The target is an HPr family phosphocarrier protein from a Poribacteria bacterium.

Target sequence: MVAKKNIIVSMRIDVKKANRIADVAKGFESKISLQKELMKANAKSIMGVIMLVADEGDELEIIADGVDSDAAIKTLENLISG

Starting minibinder sequence: SLQERLEELAERAARVVREIVRRAARSRRRAGLERLFEEFARLEQDMVEVVEEMNEEGEEEIDLEEFERDAREEAESAARLARELRRR

Predicted complex (target, then binder):
């Protein structure tokens, strides 16, 4: 089941934050992507997440496809926007 | 810092990927794409080296093998997208 949500980045995603995001995302069964403009990253990939170059105020779309997609989106939204 | 260096390299790599996508969308010609893919590969290798140093220094623990795999997947994804955009 595919779920999507647009969120606003509350703090720049530095290396430490990217590592945390990837680590948390790995806890879900869903395939999770973060999209900023043309760049789409596997949320479970620290490389992909840091290459988004996401800063405070940027809009991201969280895209989750799996049985736990709603929980994945909620958790990542809290981590990125909270 | 090594974290700042990694972030700088990632920003440069992101710009290279965006340029690959833009050129592939505008033109069927392959000129310039080869150079951009070579630059991306070089930046990926530089990032791997910084991650290796970060692990040695104990700043932030990043799985080096996983990072190398992720870097290859990013390069493959960019190449796939460029091919799809040029097909027209």
């Amino acid at each position: 089941m595919v779920a999507k949500k647009n969120i606003i980045v509350s703090m720049r995603i530095d290396v430490k934050k990217a590592n945390r995001i990837a680590d948390v995302a790995k806890g879900f069964e869903s395939k999770i992507s973060l999209q900023k403009e043309l760049m789409k990253a596997n949320a479970k990939s620290i490389m992909g997440v840091i290459m988004l170059v996401a800063d405070e105020g940027d809009e991201l779309e969280i895209i989750a496809d799996g049985v736990d997609s709603d929980a994945a989106i909620k958790t990542l939204e809290n981590l990125i926007s909270g | 810092s090594l974290q700042e260096r990694l972030e700088e390299l990632a920003e440069r790599a992101a710009r290279v990927v965006r340029e690959i996508v833009r050129r592939a969308a505008r033109s069927r010609r392959r000129a310039g794409l080869e150079r951009l893919f070579e630059e991306f590969a070089r930046l990926e290798q530089d990032m791997v080296e910084v991650v290796e140093e970060m692990n040695e220094e104990g700043e932030e623990e990043i799985d080096l093998e996983e990072f190398e795999r992720d870097a290859r997947e990013e390069a493959e994804s960019a190449a796939r997208l460029a091919r799809e955009l040029r097909r027209r």

Every structure here, and every judgment of how an edit affects binding, comes from computation rather than measurement.

## Variant 1: A10G/E44Q/E73D

Binder A10 rests against target I50 and M51, binder E44 grazes target M47, and binder E73 has no lasting contact. Does A10G/E44Q/E73D do anything to binding at all?

Prediction: Yes, it strengthens it, and these edits are carried forward. G10 only brushes its neighbours, while Q44 settles against target M47. Extra room at position 10 or closer packing at 44 could be responsible.

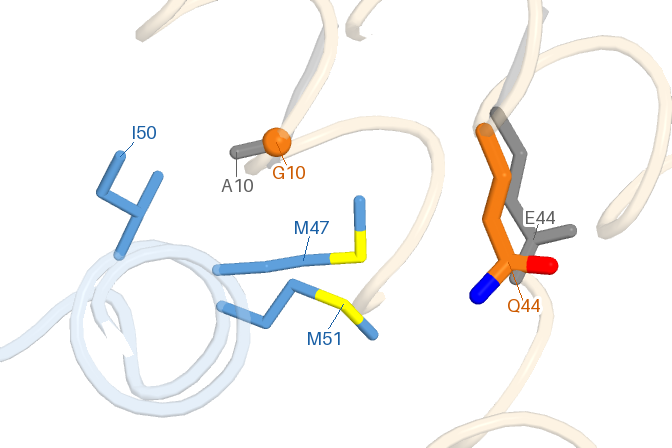
A10G and E44Q beside target M47, I50 and M51, with old side chains gray, new ones orange and target residues blue. Throughout, dashed lines are the polar contacts of just the one model drawn; some don't hold up in repeat predictions, and the text doesn't count them.

## Variant 2: E11Q/M54Q/E74V

Binder E11 meets target V53, while binder M54 skims target V15 and binder E74 the area around target S45. Which direction does affinity move with E11Q/M54Q/E74V?

Prediction: Sharply downward, so the edits are dropped. No reliable bound arrangement emerges, leaving no contacts to explain why.

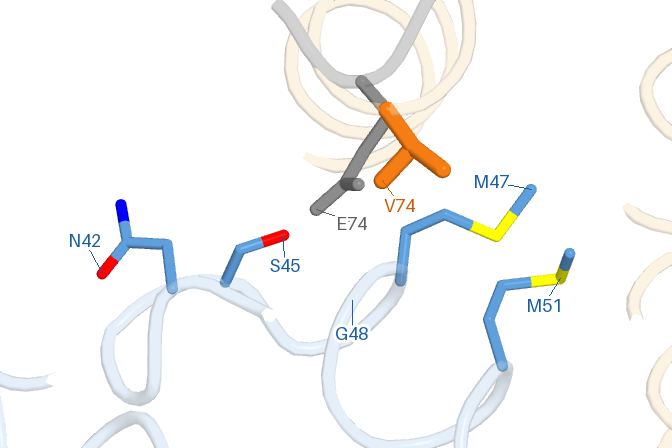
E74V near target N42, S45, M47 and G48.

## Variant 3: Q3D/R18F/E60Y

Binder Q3 grazes target V15 and K16, binder R18 lies against target M39, and binder E60 hydrogen-bonds to target N19. What consequence does Q3D/R18F/E60Y have?

Prediction: Binding becomes weaker. D3 touches target V15, F18 keeps target M39, and Y60 leans on target V15 and N19. The binder's loop loses its hydrogen bonds to N19, including that from the E61 backbone, which may be the cost.

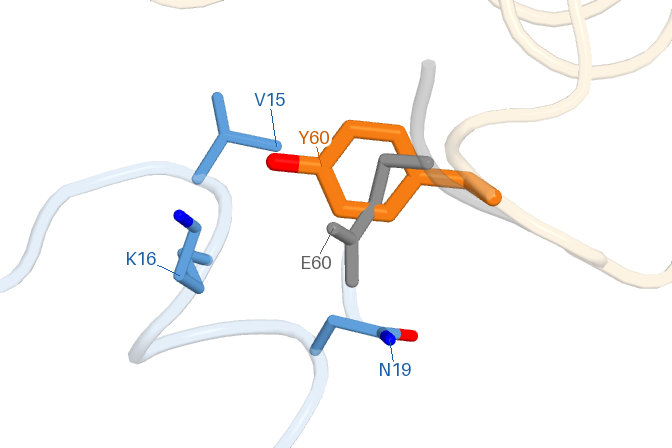
E60Y beside target V15, K16 and N19.

## Variant 4: E11R/A14S/E34R

On the binder's first helix, E11 and A14 touch target V53 and M51 respectively; binder E34 has no steady partner. If the best design so far acquires E11R/A14S/E34R, where would binding move?

Prediction: Upward, most likely, and the edits are kept. R11 still touches V53, and R34 stays free. S14 adds a hydrogen bond to the target M51 backbone while preserving the packing, a plausible source of the gain.

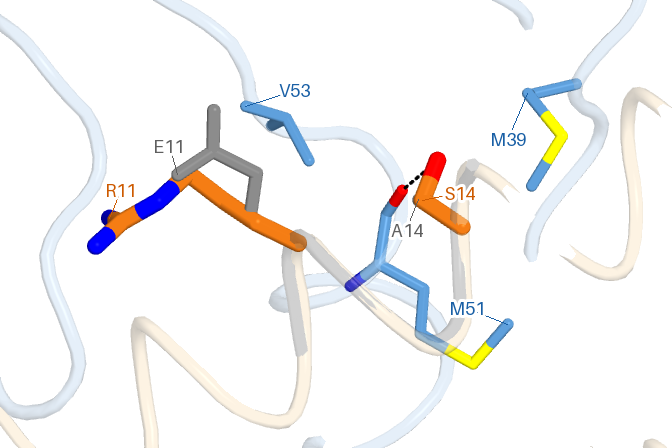
A14S and E11R with target M39, M51 and V53.

## Variant 5: V21A/E60Q/I62M

Binder V21 has no lasting contact. In the binder's loop, E60 engages target K16 and N19, and I62 meets target I46. Is binding tighter, looser or the same with V21A/E60Q/I62M?

Prediction: Looser. A21 stays free and M62 keeps I46, but Q60 only skims the target. The binder's E61 backbone again loses N19 and its V17 leaves target M51, suggesting a disturbed fit.

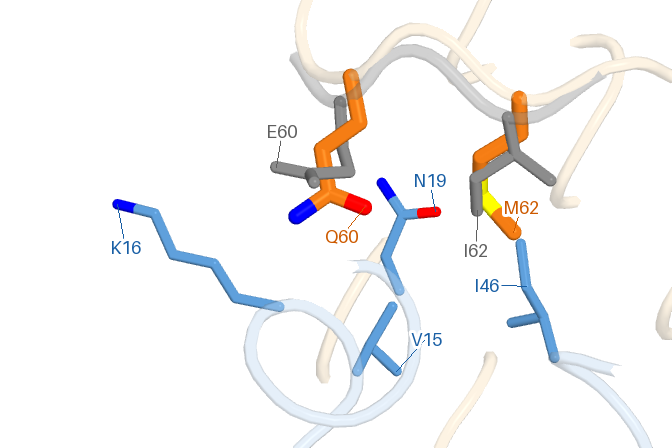
I62M and E60Q near target V15, K16, N19 and I46.

## Variant 6: V17L/E60W/D70S

Binder V17 spans target M39 and M51, binder E60 engages target K16 and N19, and binder D70 rests on target S45. Does V17L/E60W/D70S affect binding at all?

Prediction: Yes, it weakens it greatly. L17 keeps only M39, S70 makes glancing contact, and W60 lies on target V15 and K16. The loop's hydrogen bonds to N19 vanish, so several losses probably add up.

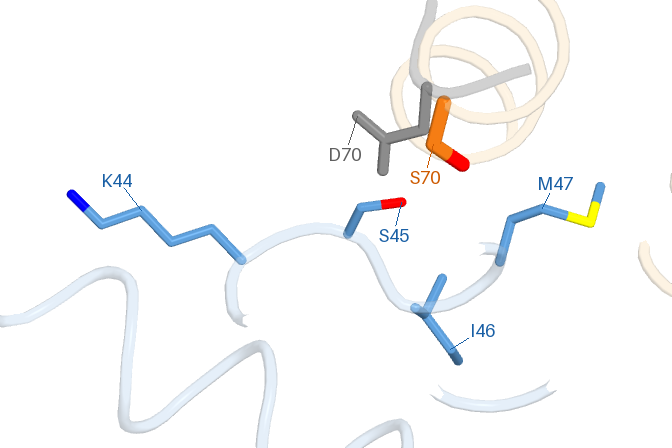
D70S beside target K44, S45, I46 and M47.

## Variant 7: E7W/Q44L/M47F

Binder E7 forms a salt bridge with target R12, lies against target D14 and V15, and hydrogen-bonds to the V15 backbone. Binder Q44 and M47 both touch the target's own M47. Which way does affinity move with E7W/Q44L/M47F?

Prediction: Far downward. L44 and F47 keep their partner, but W7 lies against target R12, V53 and D55, away from V15. Binder Q3, L6 and S14 also lose packing, suggesting that the bulky ring displaces the first helix.

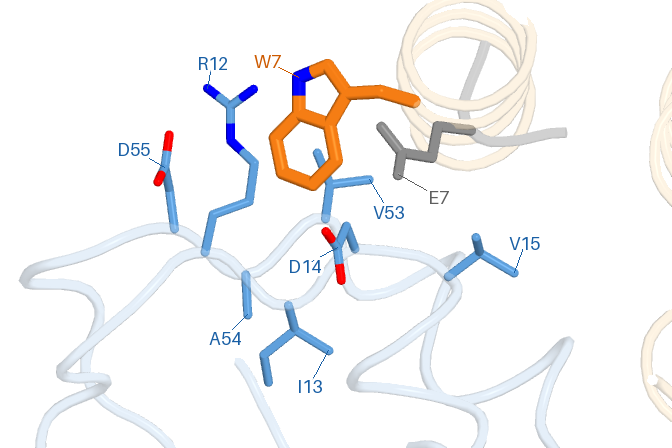
E7W among target R12, D14, V15, V53 and D55.

## Variant 8: E7Q/R18Q/E60R

Binder E7 pairs with target R12 and the V15 backbone, binder R18 touches target M39, and binder E60 engages target K16 and N19. What does E7Q/R18Q/E60R do to binding?

Prediction: Essentially nothing, and the edits are not kept. Q18 retains M39, while R60 lets go of the target. Q7 loses the salt bridge, but its amide preserves the backbone hydrogen bond, which may matter more than the charge.

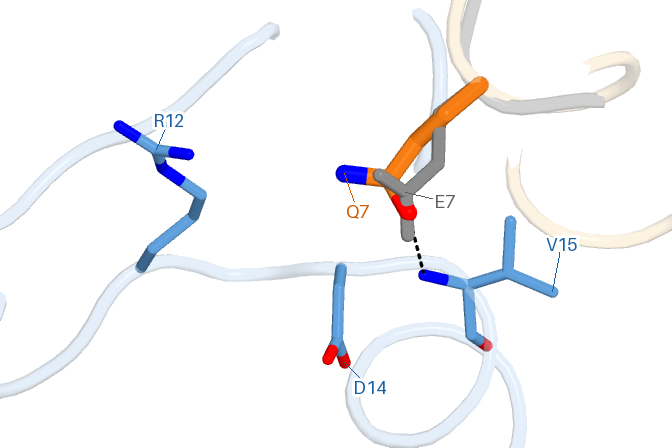
E7Q with target R12, D14 and V15.

## Variant 9: R18I/V21I

Binder R18 lies on target M39, and binder V21 has no steady partner. Suppose the best design so far takes on R18I/V21I: where would binding go?

Prediction: Most likely upward, and both edits are carried forward. I18 keeps M39 and the longer I21 reaches target L38, probably extending the hydrophobic interface. Binder E60, E66 and E74 also gain contacts with target N19, K26 and S45 respectively.

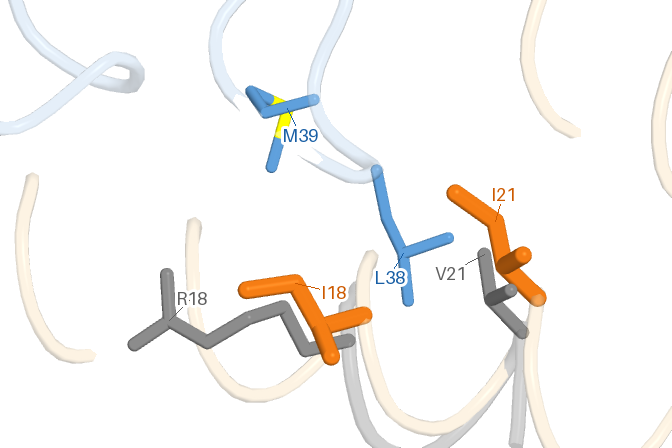
R18I and V21I beside target L38 and M39.

## Variant 10: R11E/R22L/E61M

Binder R11 touches target V53, binder R22 grazes target L38, and the binder's E61 backbone bonds to target N19. What is the verdict on R11E/R22L/E61M: tighter, looser or the same?

Prediction: About the same, so the edits are left behind. L22 settles on L38, while E11 and M61 preserve the earlier contacts. Charge at position 11 seems unimportant, and a backbone bond can survive a new side chain.

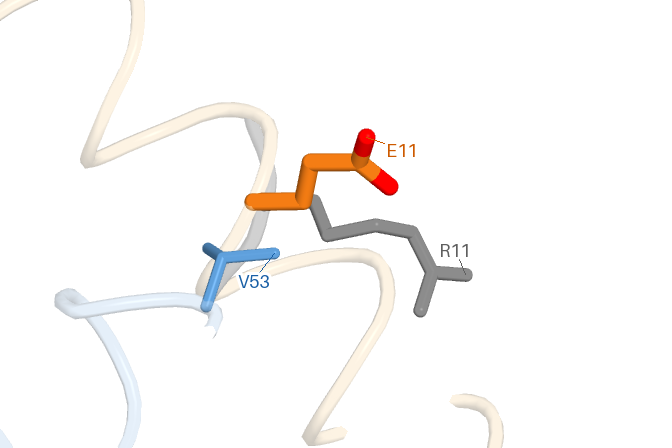
R11E next to target V53.

## Variant 11: E7K/I21V/F40A

Binder E7 engages target R12, D14 and V15, while binder I21 and F40 cover target L38 and M51 respectively. Does E7K/I21V/F40A change binding at all?

Prediction: Yes, it weakens it severely. K7, near the like-charged R12, pairs with target D55 and leaves V15. The smaller V21 and A40 lose their partners, and binder S14 and V17 lose packing against M51. Repulsion and lost hydrophobic contact probably both contribute.

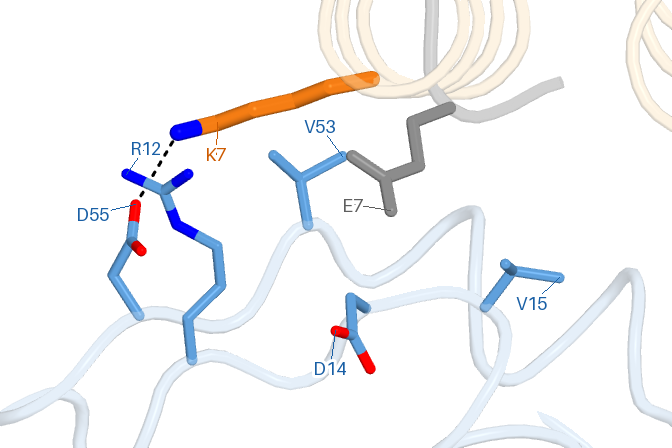
E7K among target R12, D14, V15, V53 and D55.

## Variant 12: S14R/E60N

Binder S14 hydrogen-bonds to the target M51 backbone, and binder E60 meets target K16 and N19. Which direction does affinity take with S14R/E60N?

Prediction: It stays roughly put, and the edits are not adopted. R14 forms a salt bridge with target E37 and bonds to the backbone of target K36 and L52. However, N60 disengages and binder V17 and I18 leave target M39, so gains and losses may cancel.

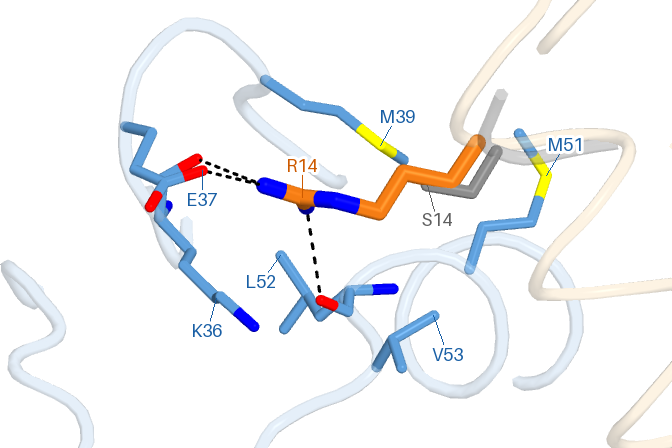
S14R with target K36, E37, M39, M51 and L52.

## Variant 13: E7D/R11H/I18S

Binder E7 reaches target R12, D14 and V15, while binder R11 and I18 touch target V53 and M39 respectively. What follows for binding from E7D/R11H/I18S?

Prediction: It becomes much weaker. H11 keeps V53, but S18 leaves M39 and binder S14 loses target M51. The shorter D7 retains only the salt bridge, suggesting that charge cannot replace reach, though the other edits may share the blame.

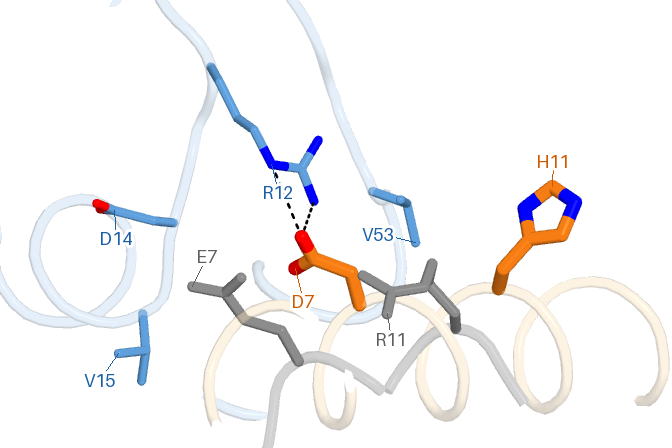
E7D and R11H near target R12, D14, V15 and V53.

## Variant 14: E7R/G10F/E66R

Binder E7 and E66 form salt bridges with target R12 and K26 respectively, and binder G10 skims target I50, M51 and V53. If the best design so far receives E7R/G10F/E66R, which way would binding move?

Prediction: Steeply downward, most likely. Both arginines sit near positive charges, despite pairing with target D55 and D23. F10 presses on I50 and V53 and may wedge the first helix away, since binder Q3, L6 and S14 lose packing.

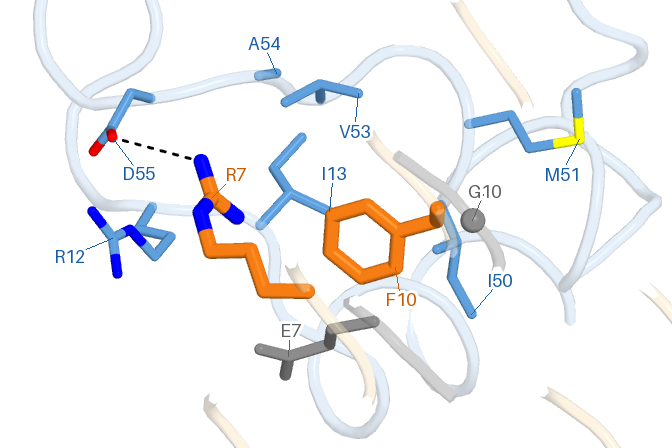
E7R and G10F with target R12, I50, M51, V53 and D55.

## Variant 15: E7Y/E66Y

Binder E7 engages target R12, D14 and V15, and binder E66 pairs with target K26. Does E7Y/E66Y leave binding tighter, looser or the same?

Prediction: Looser. Y66 trades its salt bridge for a hydrogen bond, and Y7 lies on target R12 and V53. As with tryptophan, binder Q3, L6 and S14 lose packing, so a ring seems to suit position 7 poorly.

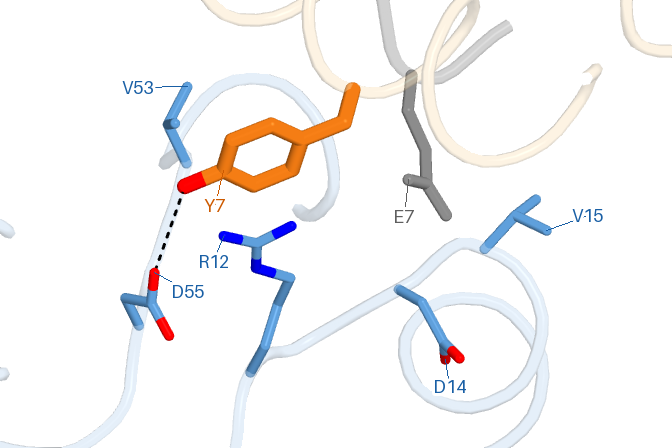
E7Y beside target R12, D14, V15 and V53.

## Variant 16: G10S/M47F/D70R

Binder G10 brushes target I50, M51 and V53, binder M47 meets target M47, and binder D70 touches target S45. Does G10S/M47F/D70R have any effect on binding?

Prediction: Yes, it weakens it drastically. The modelled complex is too uncertain to show which edit is responsible.

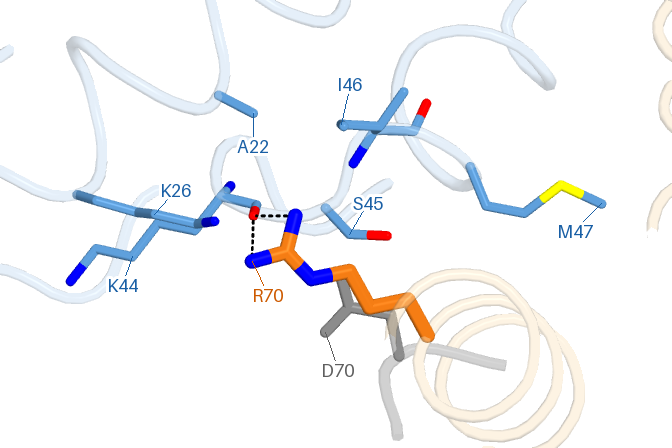
D70R near target K26, K44, S45, I46 and M47.

## Variant 17: E7G/A13T

Binder E7 contacts target R12, D14 and V15, and binder A13 sits against target M51. Where does affinity go with E7G/A13T?

Prediction: Downward. T13 keeps M51, but G7 merely grazes V15. Removing the side chain that bonds to the target backbone is a likely cause, and glycine may also loosen the helix.

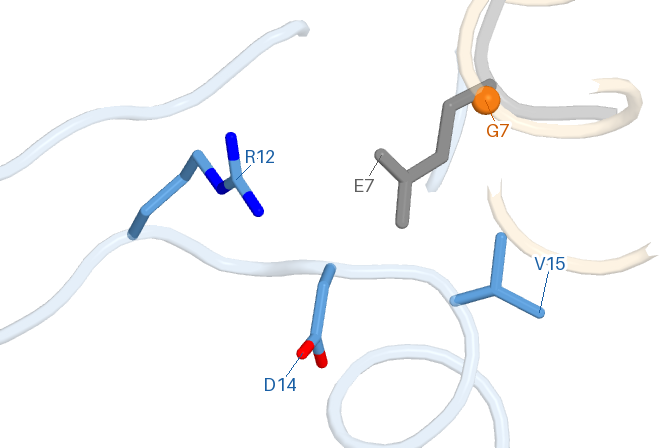
E7G with target R12, D14 and V15.

## Variant 18: A13P/I62A/D70K

Binder A13, I62 and D70 touch target M51, I46 and S45 respectively. What consequence does A13P/I62A/D70K have?

Prediction: Binding becomes far weaker. The binder finds no dependable placement, so contacts offer no explanation. Proline may break the first helix, and alanine may be too short to cover I46.

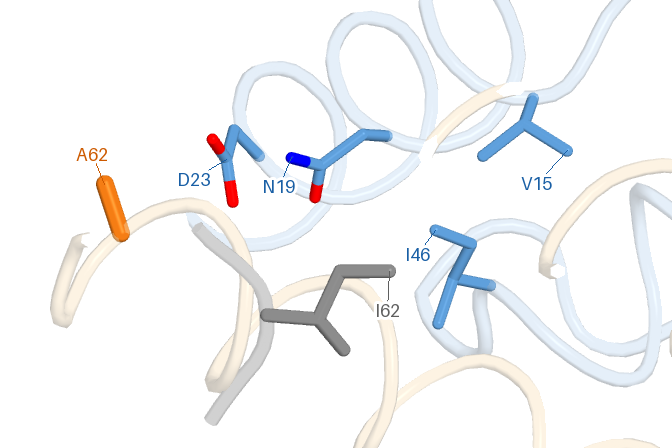
I62A, with the variant laid onto the earlier design's pose, near target V15, N19, D23 and I46.

## Variant 19: Q3L/S14G/D70E

Binder Q3 touches target V15, binder S14 bonds to the target M51 backbone, and binder D70 rests on target S45. Were the best design so far to acquire Q3L/S14G/D70E, where would binding move?

Prediction: Downward, most likely. L3 meets target V15 and K16, and E70 hydrogen-bonds to target S45 and the backbone of I46 and M47. Yet G14 loses its bond to M51 and binder E7 loses V15, which apparently outweighs those additions.

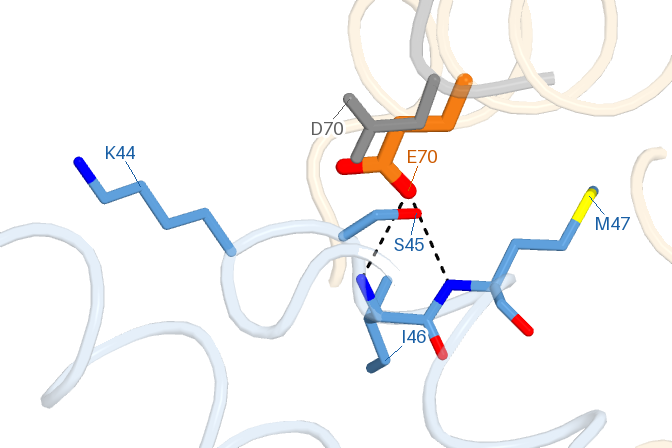
D70E beside target K44, S45, I46 and M47.

## What the target wants

The best design overall is variant 9, which carries A10G/E11R/A14S/R18I/V21I/E34R/E44Q/E73D and is predicted to bind far better than the starting design.

Final sequence: SLQERLEELGRRASRVVIEIIRRAARSRRRAGLRRLFEEFARLQQDMVEVVEEMNEEGEEEIDLEEFERDARDEAESAARLARELRRR

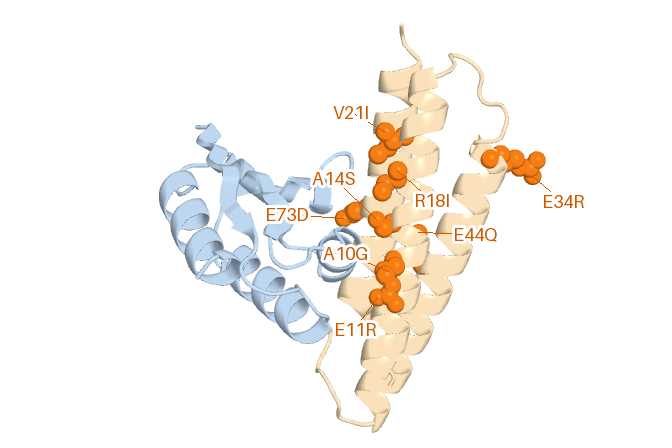
The whole final complex, with the target pale blue, the binder pale orange and side chains that differ from the start as orange spheres.

The predictions favor a first helix lying close along the target's hydrophobic surface, although no edit is tested alone. Binder position 7 suits glutamate or glutamine, both long enough to hydrogen-bond to the target V15 backbone. Glycine is favored at binder position 10 and serine at 14, where it bonds to the target M51 backbone; arginine is tolerated at 14 too. Binder V17, I18 and I21 supply branched hydrophobic side chains for target M51, M39 and L38, while binder L6 covers target V15 and I50.

Beyond that helix, the predictions favor keeping binder F40, M47, I62 and F67 hydrophobic against target M51, M47 and I46, with binder Q44 alongside. They also favor acidic binder E66 and D70 near target K26 and S45, and a loop whose backbone reaches target N19. Binder positions 11, 22 and 61 appear more forgiving.

Variants with an aromatic, positive or shortened residue at binder position 7 are all predicted to bind more weakly. So are those that enlarge G10, shrink position 21, replace A13 or D70, or detach the loop backbone from target N19, making these the changes to avoid.